The target was excinuclease ABC subunit C from Rhodohalobacter, possibly a single domain of it.

Target sequence: MKYYLYILQSKVKETYYVGMSNDPDRRLHFHNTDNRKAHTSRYRPWKIAYSHPLESKKEAIAAESKVKSWKSKKMIRLLIEDVINIEDYL

Starting antibody Fv (heavy chain H:, light chain L:, each numbered sequentially): VH: EVQLVESGGGLVQPGGSLRLSCATSGFILAEYRMSWVRQPPGKALEWLGFIVNYGRTTTTEYSASVKGRFSISRDNSQSILYLQMNTLRAEDSATYYCARYDRLILELAYWGQGTSVTVSS VL: DIVMTQSPSSLAVSAGEKVTMSCKSSQSVLDEELEKNFLAWYQQKPGQSPKLLIYWASTRASGVPDRFTGSGSGTDFTLTINGVQAEDLAVYYCKQSYELPTFGGGTKLELK

Structure prediction before any mutation:
Amino acid sequence: MKYYLYILQSKVKETYYVGMSNDPDRRLHFHNTDNRKAHTSRYRPWKIAYSHPLESKKEAIAAESKVKSWKSKKMIRLLIEDVINIEDYL
Amino acid sequence: EVQLVESGGGLVQPGGSLRLSCATSGFILAEYRMSWVRQPPGKALEWLGFIVNYGRTTTTEYSASVKGRFSISRDNSQSILYLQMNTLRAEDSATYYCARYDRLILELAYWGQGTSVTVSS
Amino acid sequence: DIVMTQSPSSLAVSAGEKVTMSCKSSQSVLDEELEKNFLAWYQQKPGQSPKLLIYWASTRASGVPDRFTGSGSGTDFTLTINGVQAEDLAVYYCKQSYELPTFGGGTKLELK
């Protein structure tokens, strides 16, 4: 079973959501429909801007943590545009 | 109206190859996850794999039963989904369906009528 | 892979009767964040393509009559047809989509 680092991009503001899942479409559905979190509700709708398969759940968790640690929209844009590869930072 | 039409089935020898097509209309193929599902005569449905695009990436996944032998691709400009089947075996004999994922309900809601493949000496 | 086990493999009932069939998964198909079970039921009439009946264990797809009811959670699921009609002659498949999709072996419904 593959696991994915995924990045959602808001269609209404340049803002990103970083996560990991075995099914990014399921997570997209959650963030576009769940009303329990103000951040994701506020910037709806979302789209999947990036997905990168990893060999294990542990690697996907590490990738998610790494990208979140950057706290940088610039670095996220570089991932989305395939200018940098997440595996080089793991 | 969403339409899916499979073609390219037929008789093929064991070890042979065959490419199936799924002509699509009523939606933009590039925007949707598409699956192939097969059904041997008198037997259960078996999901084979999907293709989807996320951003600039194309992602495919396959069932263990066909991984390494089958590949899914598509020509988005022509709205055609493909299943390339290599190293065919008798157990690959089945009706093959293409199906479109409904993003609102996260399930395969649109199915073609199927195309028949027979792998026989 | 998540193994889906359906029972019975076949059954025969009279029109108007209540039918219950079972689907069990080898591990939970509940997504706890979404609070949804990724379990669907499909109907396949003779000579036809599969038709989605139920998704998320208990939600009827558009156009599906009220007599079809899905229930269950986690690993144990049931499809109930309350007042079987002649047009319900079909094979019924459950499918999980929590991981890479797998189908059950099917339950064949026959009318006497």

Every structure and every effect on binding described here came from a computer prediction, and none was measured.

## Candidate 1: CDR-L3

The first edit was L:L100N, and the modelled interaction stayed about the same. L:Leu100 had rested against the target's Met1, whereas the polar asparagine found no lasting partner. L:Tyr98 also stopped packing against target Arg26. Neither contact seemed essential, and the starting design remained the running best.

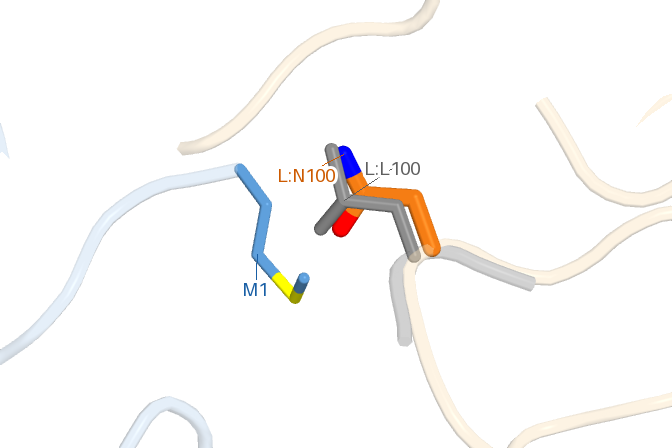
L:L100N beside target Met1, with the old side chain in gray, the new one in orange and the target in blue. In every panel, a dashed line is a polar contact in that particular model; a bond that most other predictions lack is treated as absent in the text.

## Candidate 2: CDR-H3 and CDR-L1

With H:L104E/L:E33Q, the modelled interaction got stronger. H:Glu104 only grazed target His29, as the leucine had. L:Gln33 replaced the glutamate's salt bridge to target Arg27 with a hydrogen bond and packing, while keeping the contact with Phe30 and the backbone hydrogen bond to Arg36. A neutral amide may suit a spot shared by an arginine and an aromatic ring, but the two edits were not tested separately. Both entered the running best.

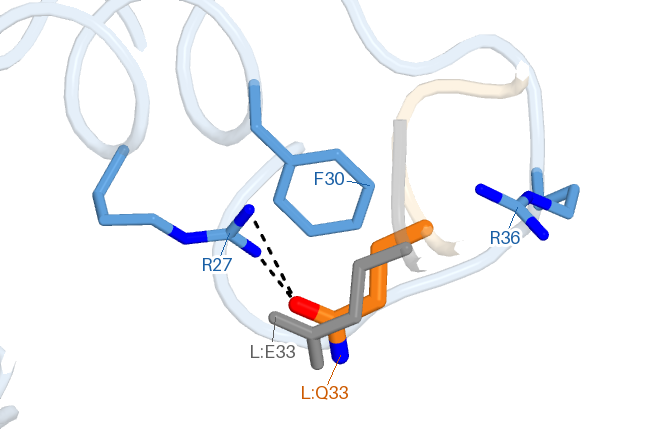
L:E33Q with target Arg27, Phe30 and Arg36.

## Candidate 3: CDR-L3

L:Y98I strengthened the modelled interaction and was carried forward. The tyrosine had packed against target Arg26 and hydrogen-bonded to it through its own backbone. Isoleucine gave up the packing, kept that bond and added a second backbone hydrogen bond, to target Asn22. Perhaps the smaller, branched side chain let the loop's main chain settle more favorably against the target.

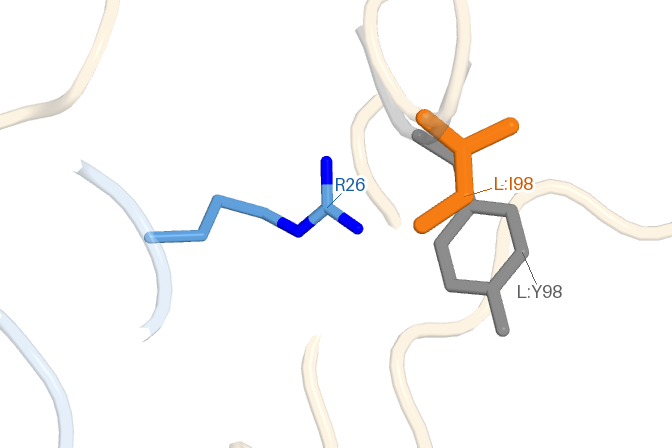
L:Y98I next to target Arg26.

## Candidate 4: CDR-H2

H:R56K made no real difference to the modelled interaction and was set aside. The arginine had lain against target Glu81, while lysine only brushed Ile80 and Glu81. The positive charge was preserved near this acidic stretch, and the looser contact apparently cost little.

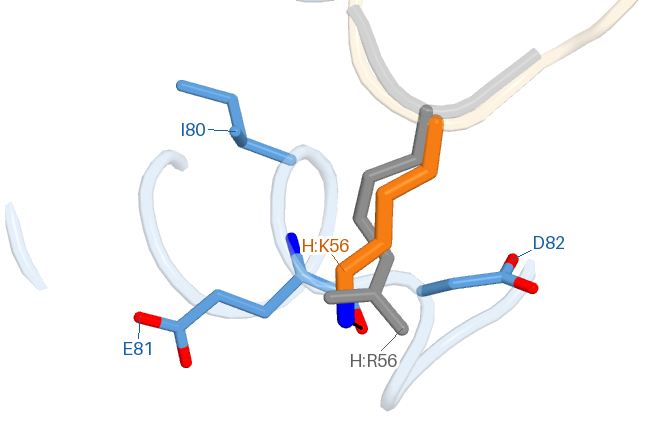
H:R56K near target Ile80, Glu81 and Asp82.

## Candidate 5: CDR-L3

After L:E99R, the modelled interaction was essentially unchanged, and so was the running best. Both side chains lay against target Met1, and framework residue H:Glu61 gained a hydrogen bond to the backbone of target Lys2. Tolerance of a charge reversal suggested that L:99 offered mainly a surface to lean on.

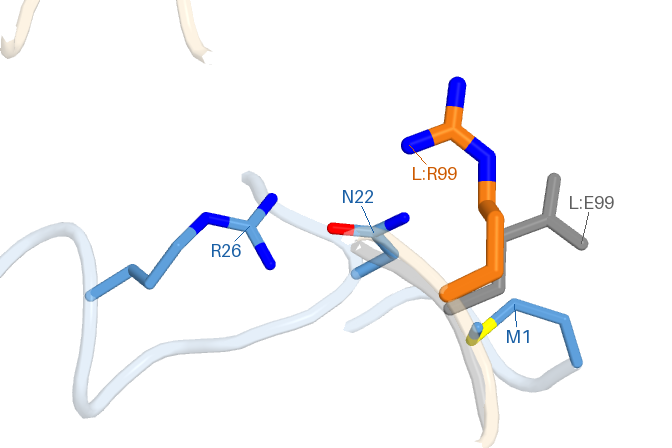
L:E99R with target Met1, Asn22 and Arg26.

## Candidate 6: CDR-L1

L:L34Q left the modelled interaction about level and was not kept. Leucine had covered Arg26, His29 and Phe30 on the target's helix. Glutamine retained Arg26 and Phe30 and hydrogen-bonded to the Arg26 backbone. Elsewhere, H:Arg33 gained packing against target Asp25, but L:Asp31 lost its salt bridge to Arg27. The gains and losses may have cancelled.

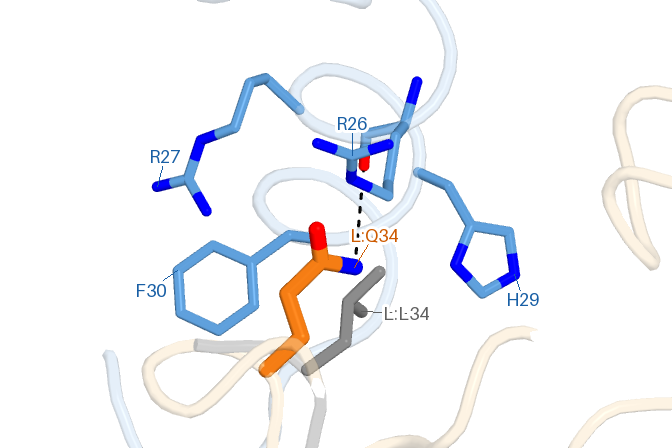
L:L34Q against target Arg26, Arg27, His29 and Phe30.

## Candidate 7: CDR-H2 and CDR-H3

The pair H:R56H/H:E104N neither strengthened nor weakened the modelled interaction appreciably, and the running best stood. H:His56 lost the arginine's contact with target Glu81 and only skimmed Ile80 and Asp82. H:Asn104 was as marginal at target His29 as the glutamate had been. Neither position appeared to need a full charge.

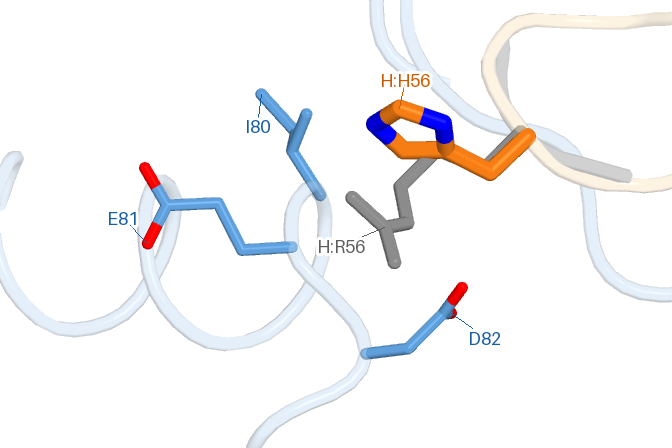
H:R56H near target Ile80, Glu81 and Asp82.

## Candidate 8: CDR-H2

The modelled interaction held steady with H:R56I, which was not adopted. Isoleucine lay against target Glu81 as arginine had, although H:Arg103 lost a salt bridge to target Asp25. With lysine, histidine and now a hydrophobic residue all tolerated, H:56 looked like a permissive position.

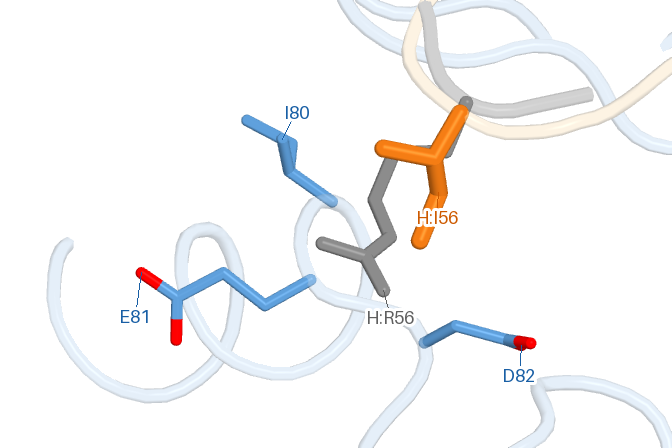
H:R56I beside target Ile80, Glu81 and Asp82.

## Candidate 9: CDR-H1

H:R33Y weakened the modelled interaction and was dropped. The arginine had formed salt bridges with both Asp23 and Asp25, at the start of the target's helix, while tyrosine made only glancing contact with Asp25. A bulky, neutral ring was probably a poor replacement for a flexible cation that could reach two carboxylates.

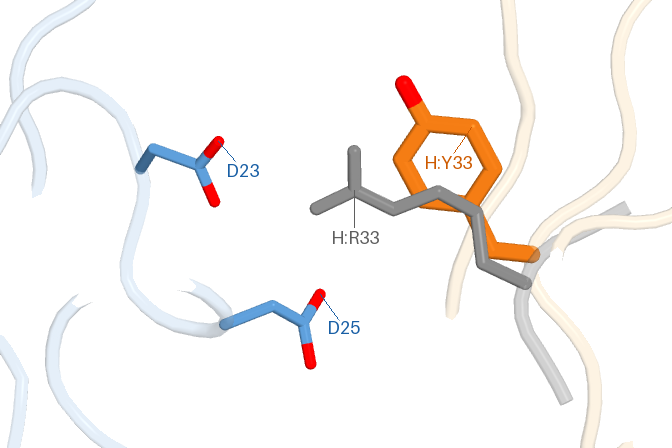
H:R33Y facing target Asp23 and Asp25.

## Candidate 10: CDR-H1 and CDR-L3

With H:R33G/L:E99P, the modelled interaction came out about the same, so neither edit was kept. Glycine lost both salt bridges and had no stable target contact. L:Pro99 kept target Met1 and also reached Asn22 and Asp23.

CDR-H2 rearranged its contacts too. H:Tyr54 lost its hydrogen bond to target Asp25 and its packing against Ser51, but gained Tyr4 and a backbone hydrogen bond to Ser51. H:Arg56 traded target Glu81 for a hydrogen bond to the Ile80 backbone. These changes may have offset the missing arginine, or an empty space may be easier to accommodate than a ring.

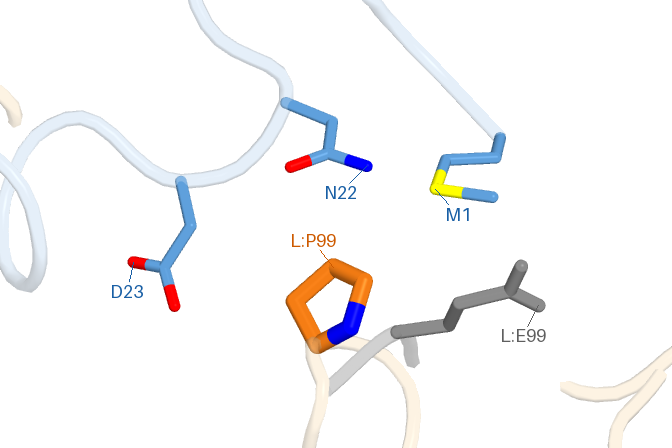
L:E99P with target Met1, Asn22 and Asp23.

## Candidate 11: CDR-L1

L:Q33R/L:L34R barely moved the modelled interaction and did not replace the running best. L:Arg33 still lay against target Arg27, but lost the glutamine's other contacts and brought positive charge close to Arg27 and Lys37. L:Arg34 had no persistent partner. Target Asp25 lost its bonds to H:Tyr54 and H:Arg103.

Neighbors may have compensated. As L:Asp31 lost its salt bridge to target Arg26 and met Phe30, L:Glu32 took over that bridge and packed against Arg27.

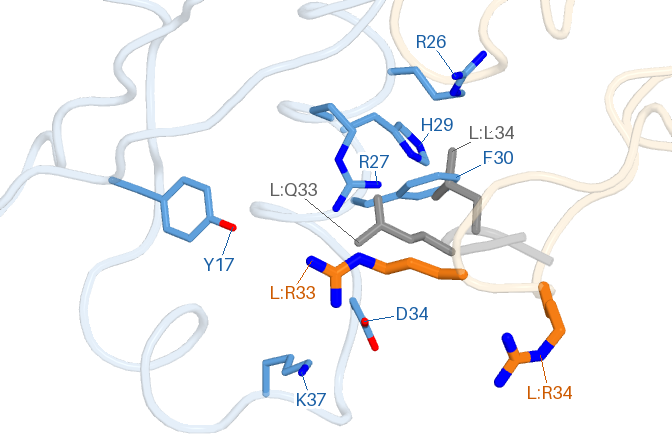
L:Q33R/L:L34R among target residues including Arg26, Arg27, Phe30 and Lys37.

## Candidate 12: CDR-H2

H:Y54W gave a stronger modelled interaction and became part of the running best. Tyrosine had packed against target Pro24, Asp25, Ile48 and Ser51, with a hydrogen bond to Asp25. Tryptophan kept all of this and reached Tyr4 as well. Its larger ring system probably filled the space between the target's helix and strands better, while still offering a hydrogen-bond donor.

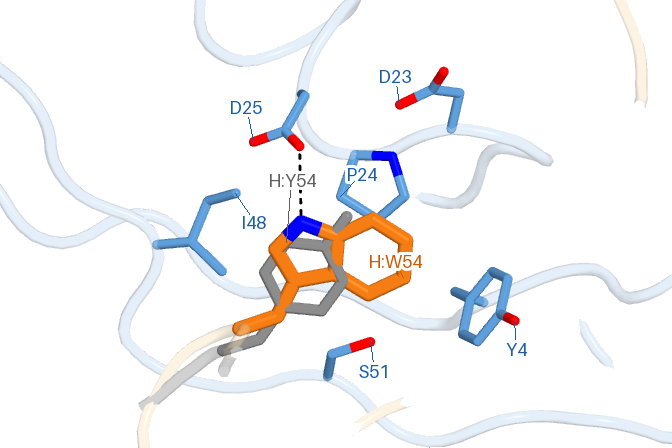
H:Y54W amid target Tyr4, Asp23, Pro24, Asp25, Ile48 and Ser51.

## Candidate 13: CDR-H2 and CDR-L1

Under H:W54M/L:D31Q, the modelled interaction became far weaker, and the pair was discarded. H:Met54 kept most of the packing but lost all contact with target Asp25, having no donor group to offer. L:Gln31 merely lay against target Arg26, where aspartate had formed salt bridges with Arg26 and Arg27.

The H:Tyr101 contact with target Asp25 and the L:Ile98 bond to Asn22 also disappeared. New hydrogen bonds from H:Thr57 to target Ser51 and H:Thr60 to Lys2 evidently did not compensate. Polar anchors were lost on both chains, so the blame could not be divided.

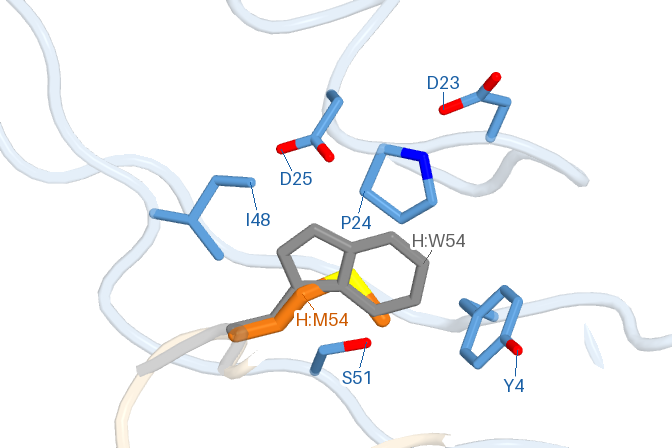
H:W54M amid target Tyr4, Asp23, Pro24, Asp25, Ile48 and Ser51.

## Candidate 14: CDR-H2 and CDR-H3

The modelled interaction got weaker with H:G55P/H:Y101W, and the running best stood. H:Gly55 had shared a main-chain hydrogen bond with Ile48 on a target strand. Proline, which is rigid and lacks a backbone NH, lost that bond and packed against Ile48, Ala49 and Tyr50. H:Trp101 met target Asp25 as tyrosine had, and L:Asp31 gained packing against Arg26. The lost bond was the likelier cause, though the tryptophan could not be excluded.

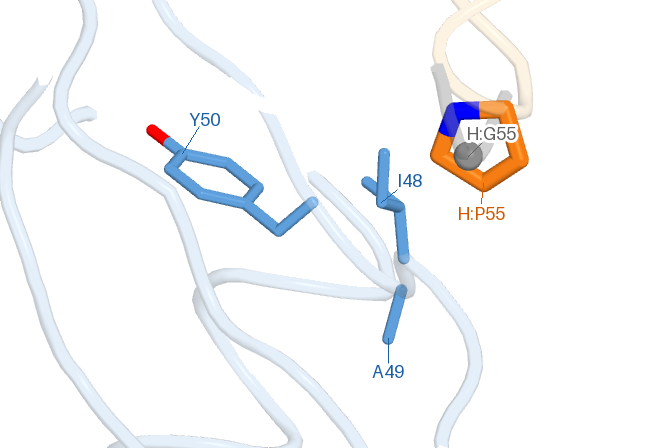
H:G55P along target Ile48, Ala49 and Tyr50.

## Candidate 15: CDR-H2 and CDR-H3

H:G55K/H:L106D sharply weakened the modelled interaction and was rejected. H:Lys55 touched target Ala49, but the main-chain bond to Ile48 was gone again. H:Leu106 had packed against target Arg26 and His29. Aspartate instead formed a salt bridge with Arg26 while sitting close to the like-charged Asp23.

L:Asp31 lost its own bridge to Arg26, and L:Gln33 lost its packing against Arg27 and Phe30. New contacts from H:Thr60, H:Glu104 and L:Leu34 did not rescue the design. Either edit could have been responsible, but the second suggested that a new salt bridge can displace an existing one and bring repulsion with it.

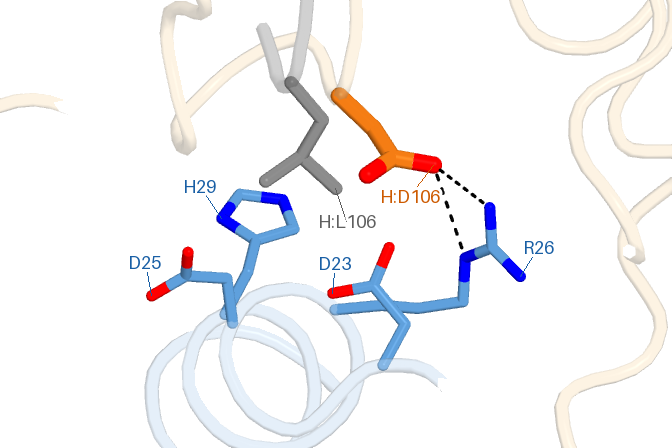
H:L106D with target Asp23, Asp25, Arg26 and His29.

## Candidate 16: CDR-H3 and CDR-L1

H:E104A/L:L34Y produced no clear change in the modelled interaction and was not retained. H:Ala104 formed a backbone hydrogen bond to target His29, which glutamate had hardly reached. In the running best, L:Leu34 now packed only against target Phe30. Tyrosine added packing against His29 and hydrogen bonds to His29 and Thr33. H:Arg33 gained packing against target Asp25, while L:Gln33 lost it against Arg27. The contacts did not explain why the extra bonds brought no gain.

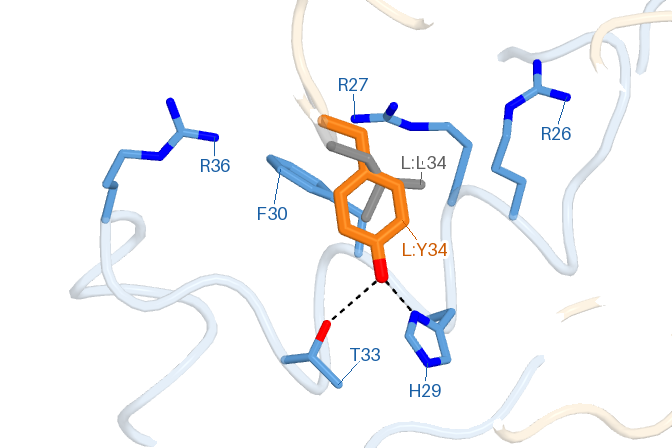
L:L34Y near target residues including His29, Phe30 and Thr33.

## Candidate 17: CDR-H1

With H:R33H, the modelled interaction weakened, and the arginine stayed. Histidine, shorter and mostly neutral, lost both salt bridges and only grazed target Asp25. H:Tyr101 lost its contact with Asp25 too, while H:Trp54 and L:Ser97 gained backbone hydrogen bonds to target Ser51 and Arg26, respectively. As with tyrosine, a ring apparently took up room without satisfying the acidic pair.

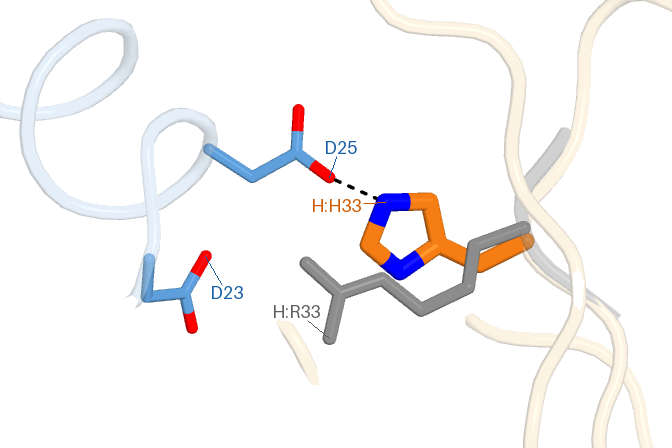
H:R33H facing target Asp23 and Asp25.

## Candidate 18: CDR-L1 and CDR-L3

L:E35R/L:L100Y left the modelled interaction much as it was, and neither edit was carried forward. L:Arg35 replaced a salt bridge to target Arg36 with packing between like charges. L:Tyr100 lay against target Met1 as leucine had. H:Arg33 gained packing against target Asp25, and H:Arg56 lost a salt bridge to Asp82. Both lost bridges involved target loops, where flexibility may have made them less important.

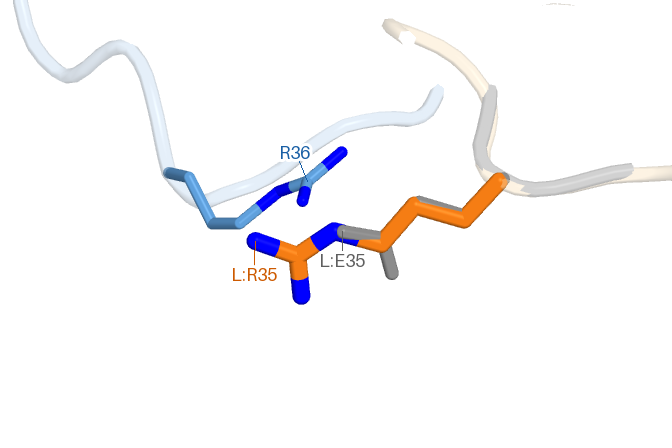
L:E35R beside target Arg36.

## The resulting design

The best design overall was candidate 12, carrying H:Y54W/H:L104E/L:E33Q/L:Y98I. Its modelled interaction was far stronger than that of the starting design, and its interface was predicted with confidence.

Final sequences: VH: EVQLVESGGGLVQPGGSLRLSCATSGFILAEYRMSWVRQPPGKALEWLGFIVNWGRTTTTEYSASVKGRFSISRDNSQSILYLQMNTLRAEDSATYYCARYDREILELAYWGQGTSVTVSS VL: DIVMTQSPSSLAVSAGEKVTMSCKSSQSVLDEQLEKNFLAWYQQKPGQSPKLLIYWASTRASGVPDRFTGSGSGTDFTLTINGVQAEDLAVYYCKQSIELPTFGGGTKLELK

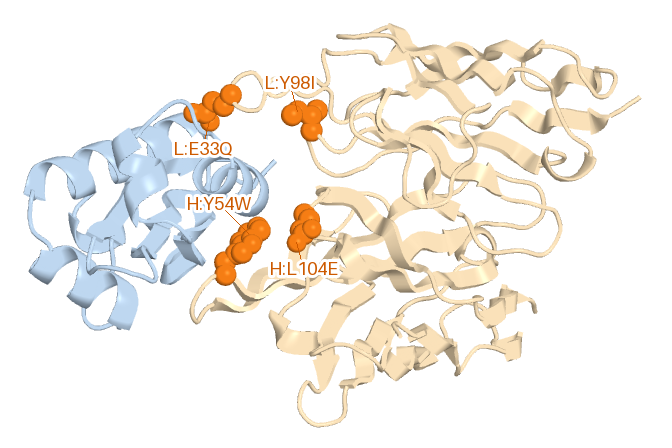
The whole final complex, with the target in pale blue, the binder in pale orange and the side chains that differ from the start as orange spheres.

## What this target wants from a binder

The predictions favored a binder matched to the acidic and basic sides of one target helix. Target Asp23 and Asp25 were met by H:Arg33, and Arg26 and Arg27 by L:Asp31. Neutral L:Gln33 lay against Arg27 and Phe30, and hydrophobic H:Leu106 covered Arg26 and His29. The support for L:Asp31, L:Gln33 and H:Leu106 came only from paired edits.

The clearest predicted gains came from a large aromatic donor at H:54, where tryptophan spanned target Tyr4, Pro24, Asp25, Ile48 and Ser51, and from isoleucine at L:98, whose backbone bonded to Asn22 and Arg26. Glycine was favored at H:55, pairing with the target's strand at Ile48.

The predictions argued against tyrosine or histidine at H:33, although glycine was tolerated alongside L:Pro99. They also disfavored combinations that removed the polar anchors at H:54 and L:31, replaced H:Gly55, or put an acid at H:106 near target Asp23. Positions H:56, H:104, L:34, L:35, L:99 and L:100 accepted varied chemistry with little predicted change, so the predictions favored securing the anchors around the helix over adding contacts at those sites.